Tuning a nanobody against an ABM domain

The target is an ABM domain-containing protein, a small chain of helices and strands. The site of interest runs along a helical stretch and onto the edge of the neighboring sheet, mixing polar and charged side chains with hydrophobic ones.

Target sequence: MISITAIIKSKQENIEQVRNMVHHLVTETRKEDACIRYDLHTAENVFIIWEEWKDQAGLDIHNNQSYLQDFITKSETLTASPIQVYKTIQSL

Starting nanobody: QVQLQESGGGSVQPGGSLTLSCAASGYTVSRYPTGWFRQAPGKENEGVAAIGGSSGITTYADSVKGRFTISRDNAKDTVYLRMNSLKPEDTAIYYCASIQLNYIGGQLRYYWGQGTQVTVSS

This is the structural model for those sequences.
Amino acid sequence: MISITAIIKSKQENIEQVRNMVHHLVTETRKEDACIRYDLHTAENVFIIWEEWKDQAGLDIHNNQSYLQDFITKSETLTASPIQVYKTIQSL
Amino acid sequence: QVQLQESGGGSVQPGGSLTLSCAASGYTVSRYPTGWFRQAPGKENEGVAAIGGSSGITTYADSVKGRFTISRDNAKDTVYLRMNSLKPEDTAIYYCASIQLNYIGGQLRYYWGQGTQVTVSS
Repeated sequence: MISITAIIKSKQENIEQVRNMVHHLVTETRKEDACIRYDLHTAENVFIIWEEWKDQAGLDIHNNQSYLQDFITKSETLTASPIQVYKTIQSL
Repeated sequence: QVQLQESGGGSVQPGGSLTLSCAASGYTVSRYPTGWFRQAPGKENEGVAAIGGSSGITTYADSVKGRFTISRDNAKDTVYLRMNSLKPEDTAIYYCASIQLNYIGGQLRYYWGQGTQVTVSS
């Protein structure tokens, strides 16, 4: 099981567009068989996603999805900073 | 090994045009998104334009829409940024980057070029 936290910080003027893009991303990602968890949390212009994946093979399939690559492409001019992605281990 | 090399920077008067090139090796430009970014003195790095991997979709920062065009030549593994109607505020070091979904260490990876200077002044 692979745990990932993604943090997406929108430019203030782009919040609604980024929100819509993130909602679409979540909807499509949850359809993938290897996706155990894809939980979105939002604080103003910050979108935080906690992800759990069955294995690396499933995550590799996700990373090659066109909808994810399109999301990343569109976000590069909409976000205030580069998207942060952390592979995590539960500490407590 | 992923490598990117920018070229085509230089000095130009306001209203002028430049075309930047980003030659890629170690990957195919149609597989991963490629972006152009810029950093002016004392400012944070900002995304200027990006082109999607397989889809070829494009996006632009509002400050450059209608003036800049991103494109690519898949046969040459090269991404271009055509910059028209240049303004003094476009002065910056311009970088291209490959944005790869390779979670080495569990993080997205940006492979940066070395940068090319664009100066817009009279």

Residues are numbered sequentially along each chain, without an antibody numbering scheme. Every structure here is computed, and every change in binding is a model's judgment of a predicted interface, with nothing measured.

At the start, the nanobody's CDR2 loop lies against the target's Asp70, Thr73, Lys74 and Thr77, while CDR3 reaches across Asn63, Ile72 and Glu76 to the strand carrying Val85 and Lys87. Each variant is compared with the parent, the best design up to that point.

The first variant has threonine in place of Pro33, serine in place of Ile57 and phenylalanine in place of Leu101, and the predicted effect on binding is unfavorable. In the parent, Pro33 grazes the helix, Ile57 rests on the target's Asp70, Thr73 and Lys74, and Leu101 nestles among its Asn63, Leu68, Gln69 and Ile72. The variant has no reliable pose, and no single substitution can be blamed.

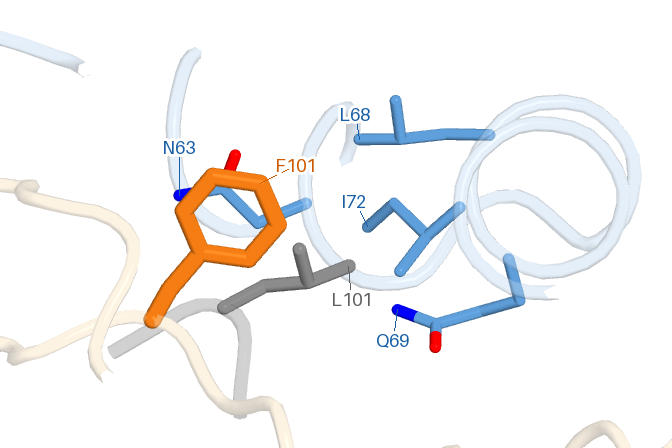
Phenylalanine in place of Leu101 beside the target's Asn63, Leu68, Gln69 and Ile72, with the old side chain gray, the new one orange and target residues blue. These views use one predicted model apiece and draw its polar contacts as dashes; the text follows the consensus of the predictions, so the two can differ.

With tyrosine alone in place of Ile57, affinity will probably decrease. The model can no longer place the binder with confidence. A compact, branched side chain may suit the surface over the target's Thr73 and Lys74 better than a long aromatic one.

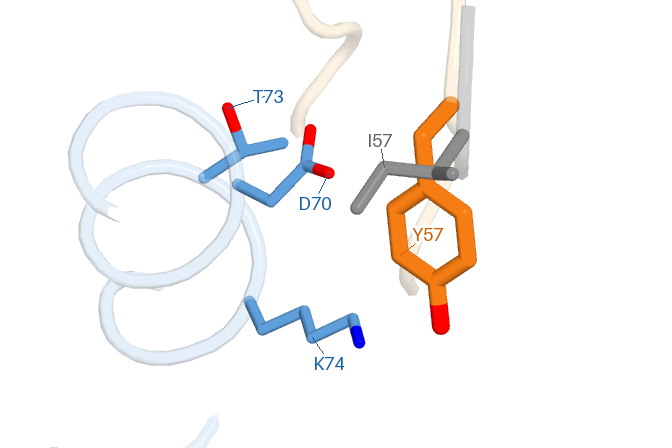
Tyrosine in place of Ile57, near the target's Asp70, Thr73 and Lys74.

With arginine in place of Tyr110, the binder is predicted to outperform the parent. Tyrosine hydrogen bonds to the target's Glu76 and leans on it and Pro82. Arginine forms a salt bridge with Glu76 and a hydrogen bond to the backbone of Ile83, so complementary charge plausibly helps. Elsewhere, the binder's Glu46 pairs with the target's Lys11, while Ile57 and Leu101 give up some packing. This variant becomes the parent.

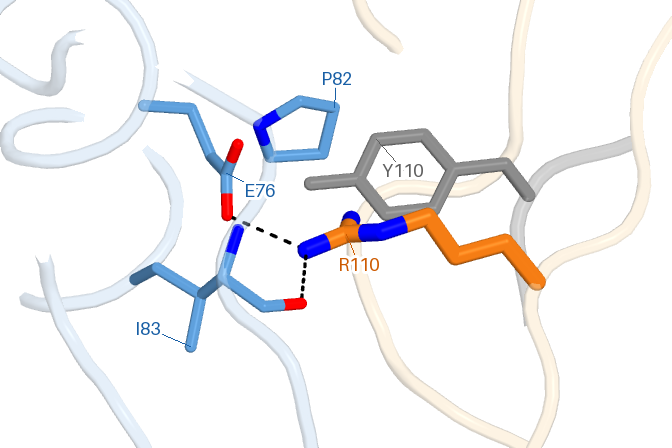
Arginine in place of Tyr110, with the target's Glu76, Pro82 and Ile83.

Given phenylalanine in place of Tyr32, arginine in place of Pro33 and phenylalanine in place of Leu101, the binder's hold is expected to loosen sharply. The parent's Tyr32 hardly reaches the target, but Pro33 sits on the target's Ile72 and Leu101 now on its Val85. No convincing complex emerges, perhaps because larger side chains crowd these hydrophobic spots.

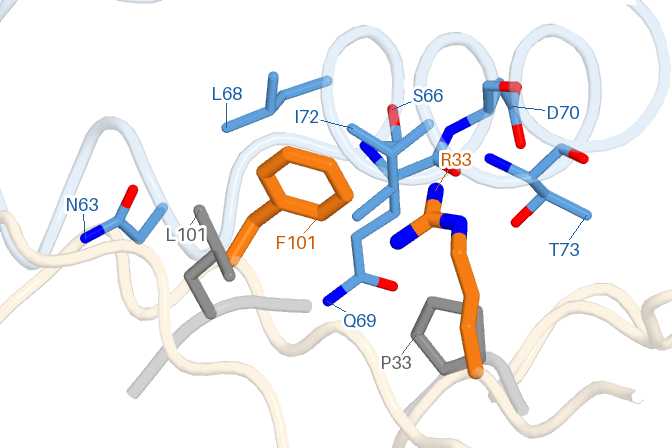
Arginine in place of Pro33 and phenylalanine in place of Leu101, overlaid on the parent's pose near the target's Asn63, Gln69, Ile72 and Thr73.

Next come asparagine in place of Ala50, glutamine in place of Ile57, leucine in place of Thr59 and tyrosine in place of Ile99, and the computed verdict is strongly unfavorable. The original residues cover the target's Ile72, Thr73, Lys74 and Glu76, with Thr59 hydrogen bonding to the backbone of Thr73. Leucine's side chain cannot make that bond, but with so much changed and no dependable pose, the cause stays open.

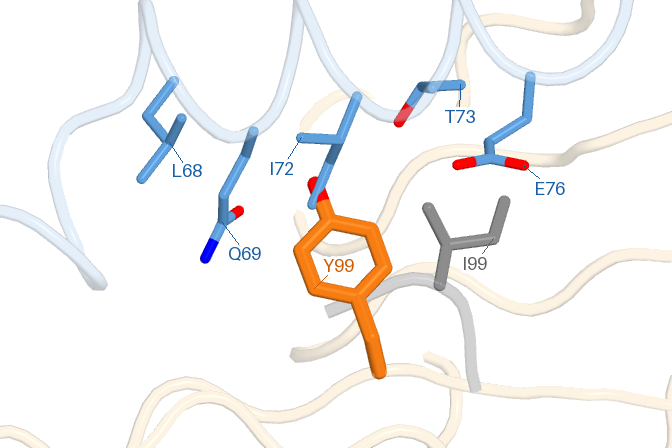
Tyrosine in place of Ile99, overlaid on the parent's pose near the target's Gln69, Ile72 and Glu76.

With histidine in place of Gly52, predicted affinity falls steeply. Glycine only brushes the target's Thr73, yet the variant finds no settled pose. There may be no room for a ring so near the helix, or the loop may need glycine's flexibility.

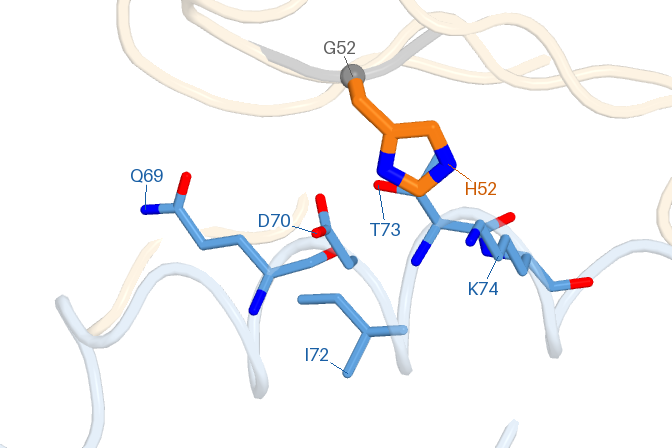
Histidine in place of Gly52, overlaid on the parent's pose near the target's Asp70, Thr73 and Lys74.

With phenylalanine alone in place of Tyr32, the binder roughly matches the parent in the prediction. Either ring just skims the target's Asn64 and Gln69, so the hydroxyl seems dispensable. This also points to positions 33 and 101 as the likelier trouble in the earlier variant that included this substitution. The parent keeps its tyrosine.

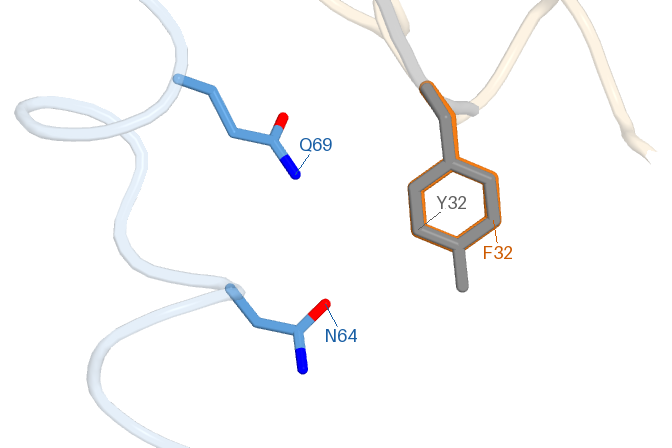
Phenylalanine in place of Tyr32, near the target's Asn64 and Gln69.

When the binder has aspartate in place of Tyr32, lysine in place of Tyr103 and glycine in place of Arg110, its modelled grip weakens greatly. No trustworthy pose remains. Glycine cannot bridge to the target's Glu76, and lysine puts a positive charge where Tyr103 lay against the target's Leu59 and Lys87. Either could contribute.

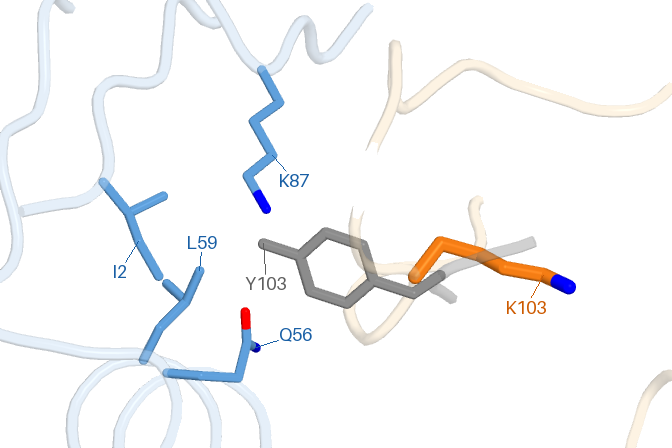
Lysine in place of Tyr103, with the target's Gln56, Leu59 and Lys87.

Another variant combines glutamine in place of Ile51, serine in place of Gly52, methionine in place of Gly106 and histidine in place of Arg110, and the prediction is very unfavorable. The first three positions have only glancing contact in the parent, while Arg110 engages the target's Glu76 and Ile83. Shorter and mostly uncharged, histidine is probably a poor stand-in, though the uncertain pose leaves the other substitutions under suspicion too.

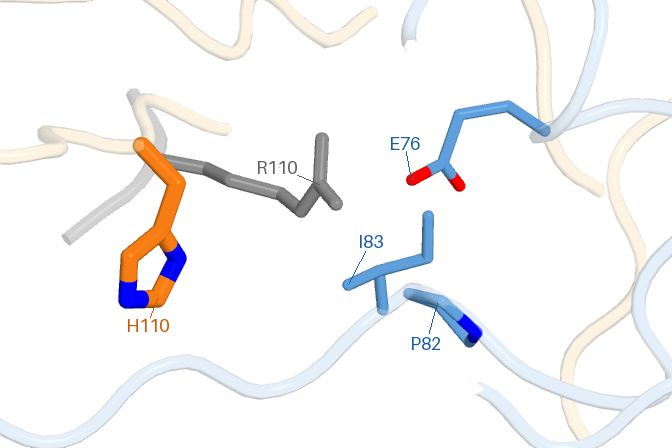
Histidine in place of Arg110, overlaid on the parent's pose near the target's Glu76, Pro82 and Ile83.

With glutamine in place of Arg31, tyrosine in place of Ala50, threonine in place of Ile99 and tryptophan in place of Leu101, affinity will probably stay about level. The binder docks differently, however. Tyr50 lies on the target's Ser66 and Gln69 instead of Thr73, and Thr99 trades packing on Ile72 and Glu76 for a hydrogen bond to Gln69. Trp101 covers the target's Asn63 as well as Val85, and Gln31 makes no lasting contact. The new contacts seem only to offset the old, and the parent stays.

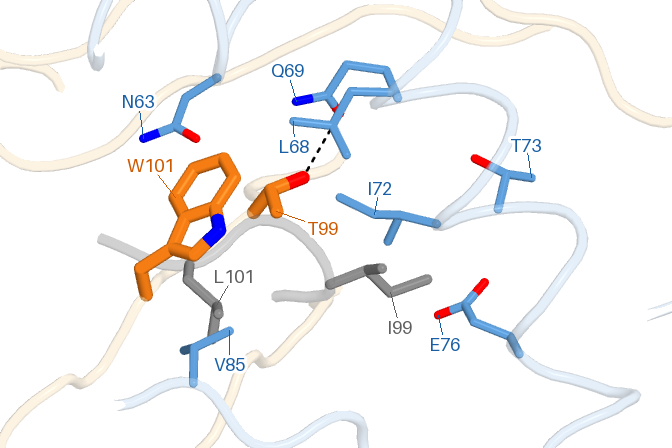
Tryptophan in place of Leu101 and threonine in place of Ile99, with the target's Asn63, Gln69, Ile72, Glu76 and Val85.

With histidine in place of Ala50, the binder is expected to underperform the parent. Again the pose shifts, and the ring meets the target's Gln69 where alanine touched Thr73. Both rings tried here come with a different docking, which suggests that the parent's pose has room only for something small.

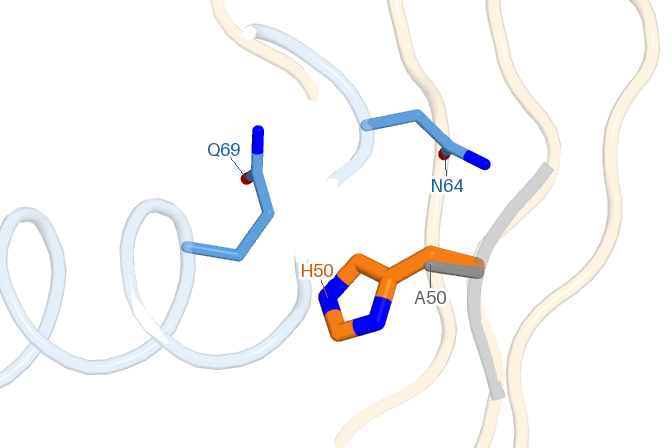
Histidine in place of Ala50 near the target's Asn64 and Gln69, with the parent overlaid on the new pose.

Once there is methionine in place of Arg110, the predicted hold becomes far looser. Methionine is long and flexible but cannot replace the salt bridge to the target's Glu76 or donate a hydrogen bond to Ile83, and the model finds no clear pose. Length alone appears insufficient.

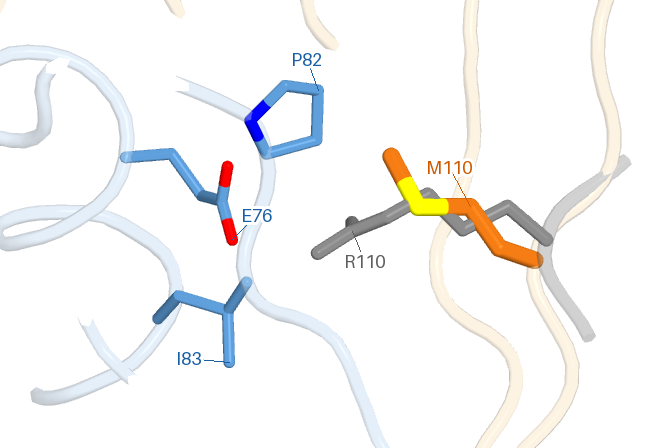
Methionine in place of Arg110, overlaid on the parent's pose near the target's Glu76, Pro82 and Ile83.

For serine in place of Arg110, the computed call is unfavorable. Serine makes no stable contact with the target, presumably because it is too short to reach Glu76. The binder's Leu101 regains its packing on the target's Asn63 and Leu68, but that does not appear to cover the loss.

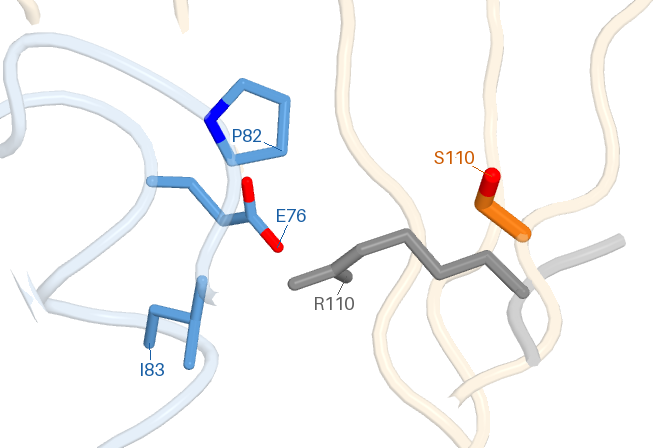
Serine in place of Arg110, with the target's Glu76, Pro82 and Ile83.

With threonine in place of Pro33, glycine in place of Ile104 and tyrosine in place of Gly106, affinity will probably increase. Where proline touched the target's Ile72, Thr33 packs against and hydrogen bonds to Thr73. Ile104 had no consistent contact, whereas the backbone of Gly104 bonds to the target's Gln56. Tyr106 lays a ring on the target's Ile4 and Lys87, where glycine scarcely made contact.

Other contacts shift too: the binder's Ile57, Leu101 and Leu108 pick up the target's Asp70, Asn63 and Ile72 respectively, while Leu108 leaves Val85 and the bridge from Glu46 to Lys11 disappears. The three substitutions share the credit and enter the new parent together.

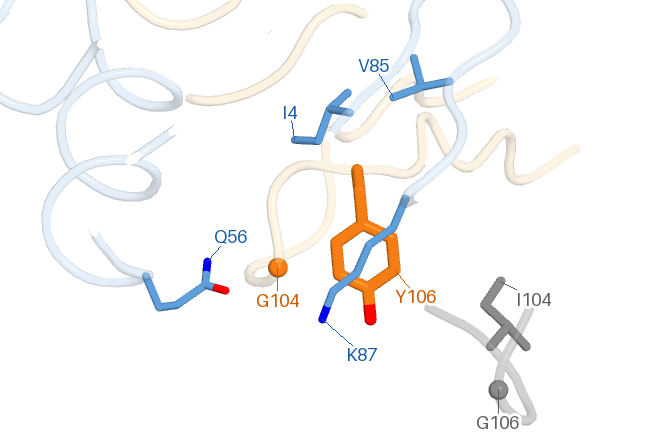
Tyrosine in place of Gly106 and glycine in place of Ile104 near the target's Ile4, Gln56, Val85 and Lys87, with the previous parent overlaid on the new pose.

With proline in place of Ser55, leucine in place of Gly104, phenylalanine in place of Leu108 and asparagine in place of Arg110, the binder is predicted to fall far behind the parent. Its docking becomes uncertain. Proline lacks the hydroxyl for Ser55's bond to the target's Asp70, and asparagine lacks the charge to pair with Glu76. The bulkier residues may also disturb Gly104's bond to the target's Gln56 and Leu108's fit on Ile72 and Ile83.

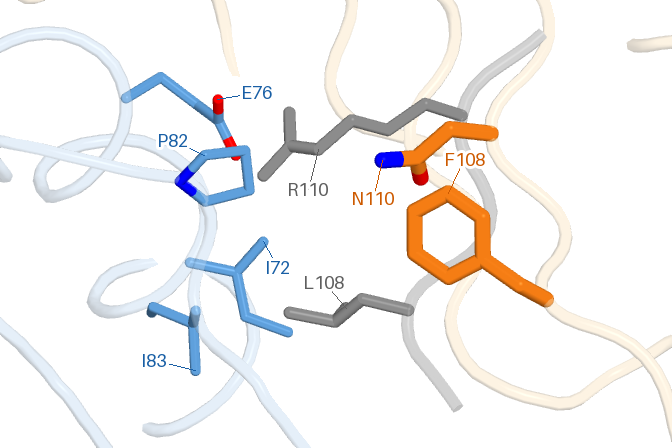
Phenylalanine in place of Leu108 and asparagine in place of Arg110, overlaid on the parent's pose near the target's Ile72, Glu76, Pro82 and Ile83.

Given proline in place of Ser54, alanine in place of Tyr103, glutamate in place of Gly105 and isoleucine in place of Leu108, the binder's hold is expected to tighten. Ala103 packs on the target's Asp60, which tyrosine only grazed. Glu105 turns glycine's faint contacts into a hydrogen bond to the target's Asn63, made through its backbone, so its charge may be incidental. Ile108 keeps leucine's contacts with Ile72 and Ile83, position 54 has no steady contact either way, and Tyr106 slips off the target's Ile4. A better-seated CDR3 is one possible explanation, and all four substitutions carry forward.

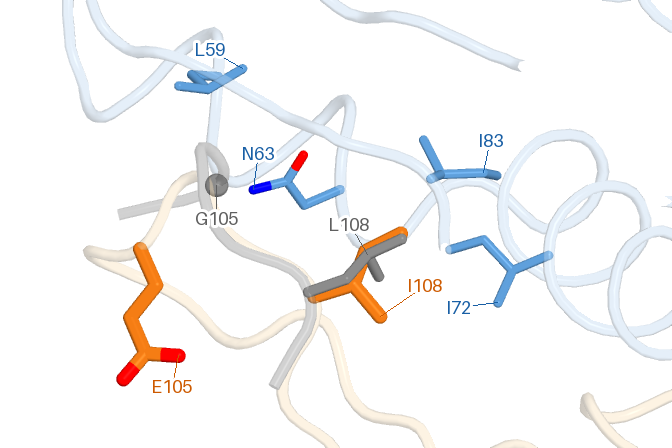
Glutamate in place of Gly105 and isoleucine in place of Leu108, with the target's Leu59, Asn63, Ile72 and Ile83.

Putting tyrosine back in place of Arg110 is judged roughly neutral for predicted binding. The salt bridge to the target's Glu76 gives way to a hydrogen bond, plus packing on Glu76 and Pro82. Arginine's earlier advantage thus seems to depend on context, and in this parent it has no bond to Ile83. Arginine is retained.

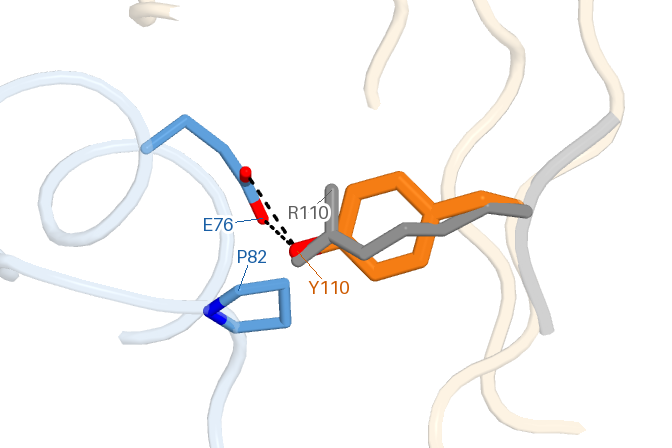
Tyrosine in place of Arg110, with the target's Glu76 and Pro82.

With leucine in place of Thr33, aspartate in place of Gly52, arginine in place of Thr59 and tryptophan in place of Arg110, affinity will probably drop a long way. The variant has no credible pose. It removes the hydroxyls that bond to the target's Thr73 and Thr77, along with the charge facing Glu76, and adds a side chain at position 52. Their separate effects cannot be untangled.

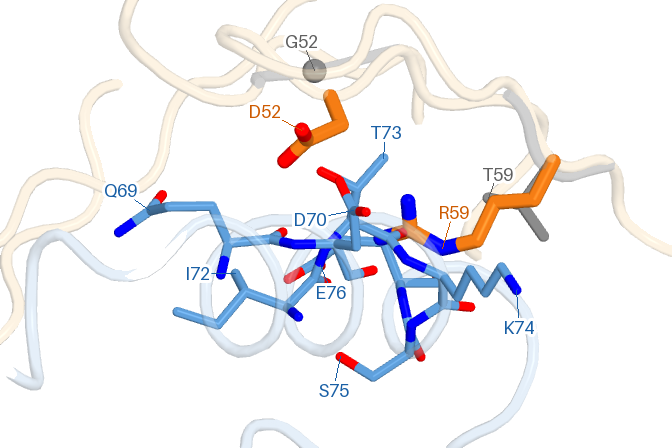
Arginine in place of Thr59 and aspartate in place of Gly52, overlaid on the parent's pose near the target's Asp70, Thr73, Lys74 and Glu76.

The best design overall is the parent of those last two variants, carrying Thr33, Pro54, Ala103, Gly104, Glu105, Tyr106, Ile108 and Arg110. It is predicted to bind far better than the starting nanobody, with a confidently modelled interface.

Final nanobody: QVQLQESGGGSVQPGGSLTLSCAASGYTVSRYTTGWFRQAPGKENEGVAAIGGPSGITTYADSVKGRFTISRDNAKDTVYLRMNSLKPEDTAIYYCASIQLNAGEYQIRRYWGQGTQVTVSS

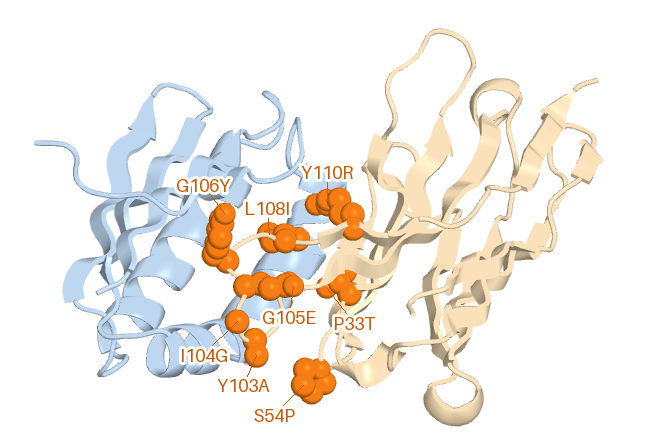
The final complex, with the target pale blue, the binder pale orange and side chains that differ from the start shown as orange spheres.

For this target, the predictions favor a long side chain at binder position 110 that can donate a hydrogen bond to the target's Glu76. Arginine does so, and tyrosine is comparable in the final setting. The binder's Phe37, Ala50 and Ile99 pack around the same glutamate. Along the helix, the favored design uses small hydroxyl-bearing residues, with Thr33, Ser55 and Thr59 bonding to the target's Thr73, Asp70 and Thr77, and branched Ile57 lying among them.

In CDR3, aliphatic Leu101 and Ile108 cover the target's Leu68, Ile72 and Ile83, and aromatic Tyr106 rests on its Tyr86 and Lys87. Small Ala103 sits against the target's Asp60, while the backbones of Gly104 and Glu105 bond to Asp60 and Asn63. Many of these preferences come from grouped substitutions and remain tentative. The clearest predicted warnings come from single changes: avoid histidine at 50 or 52, tyrosine at 57, and a short or nonpolar residue such as serine or methionine at 110.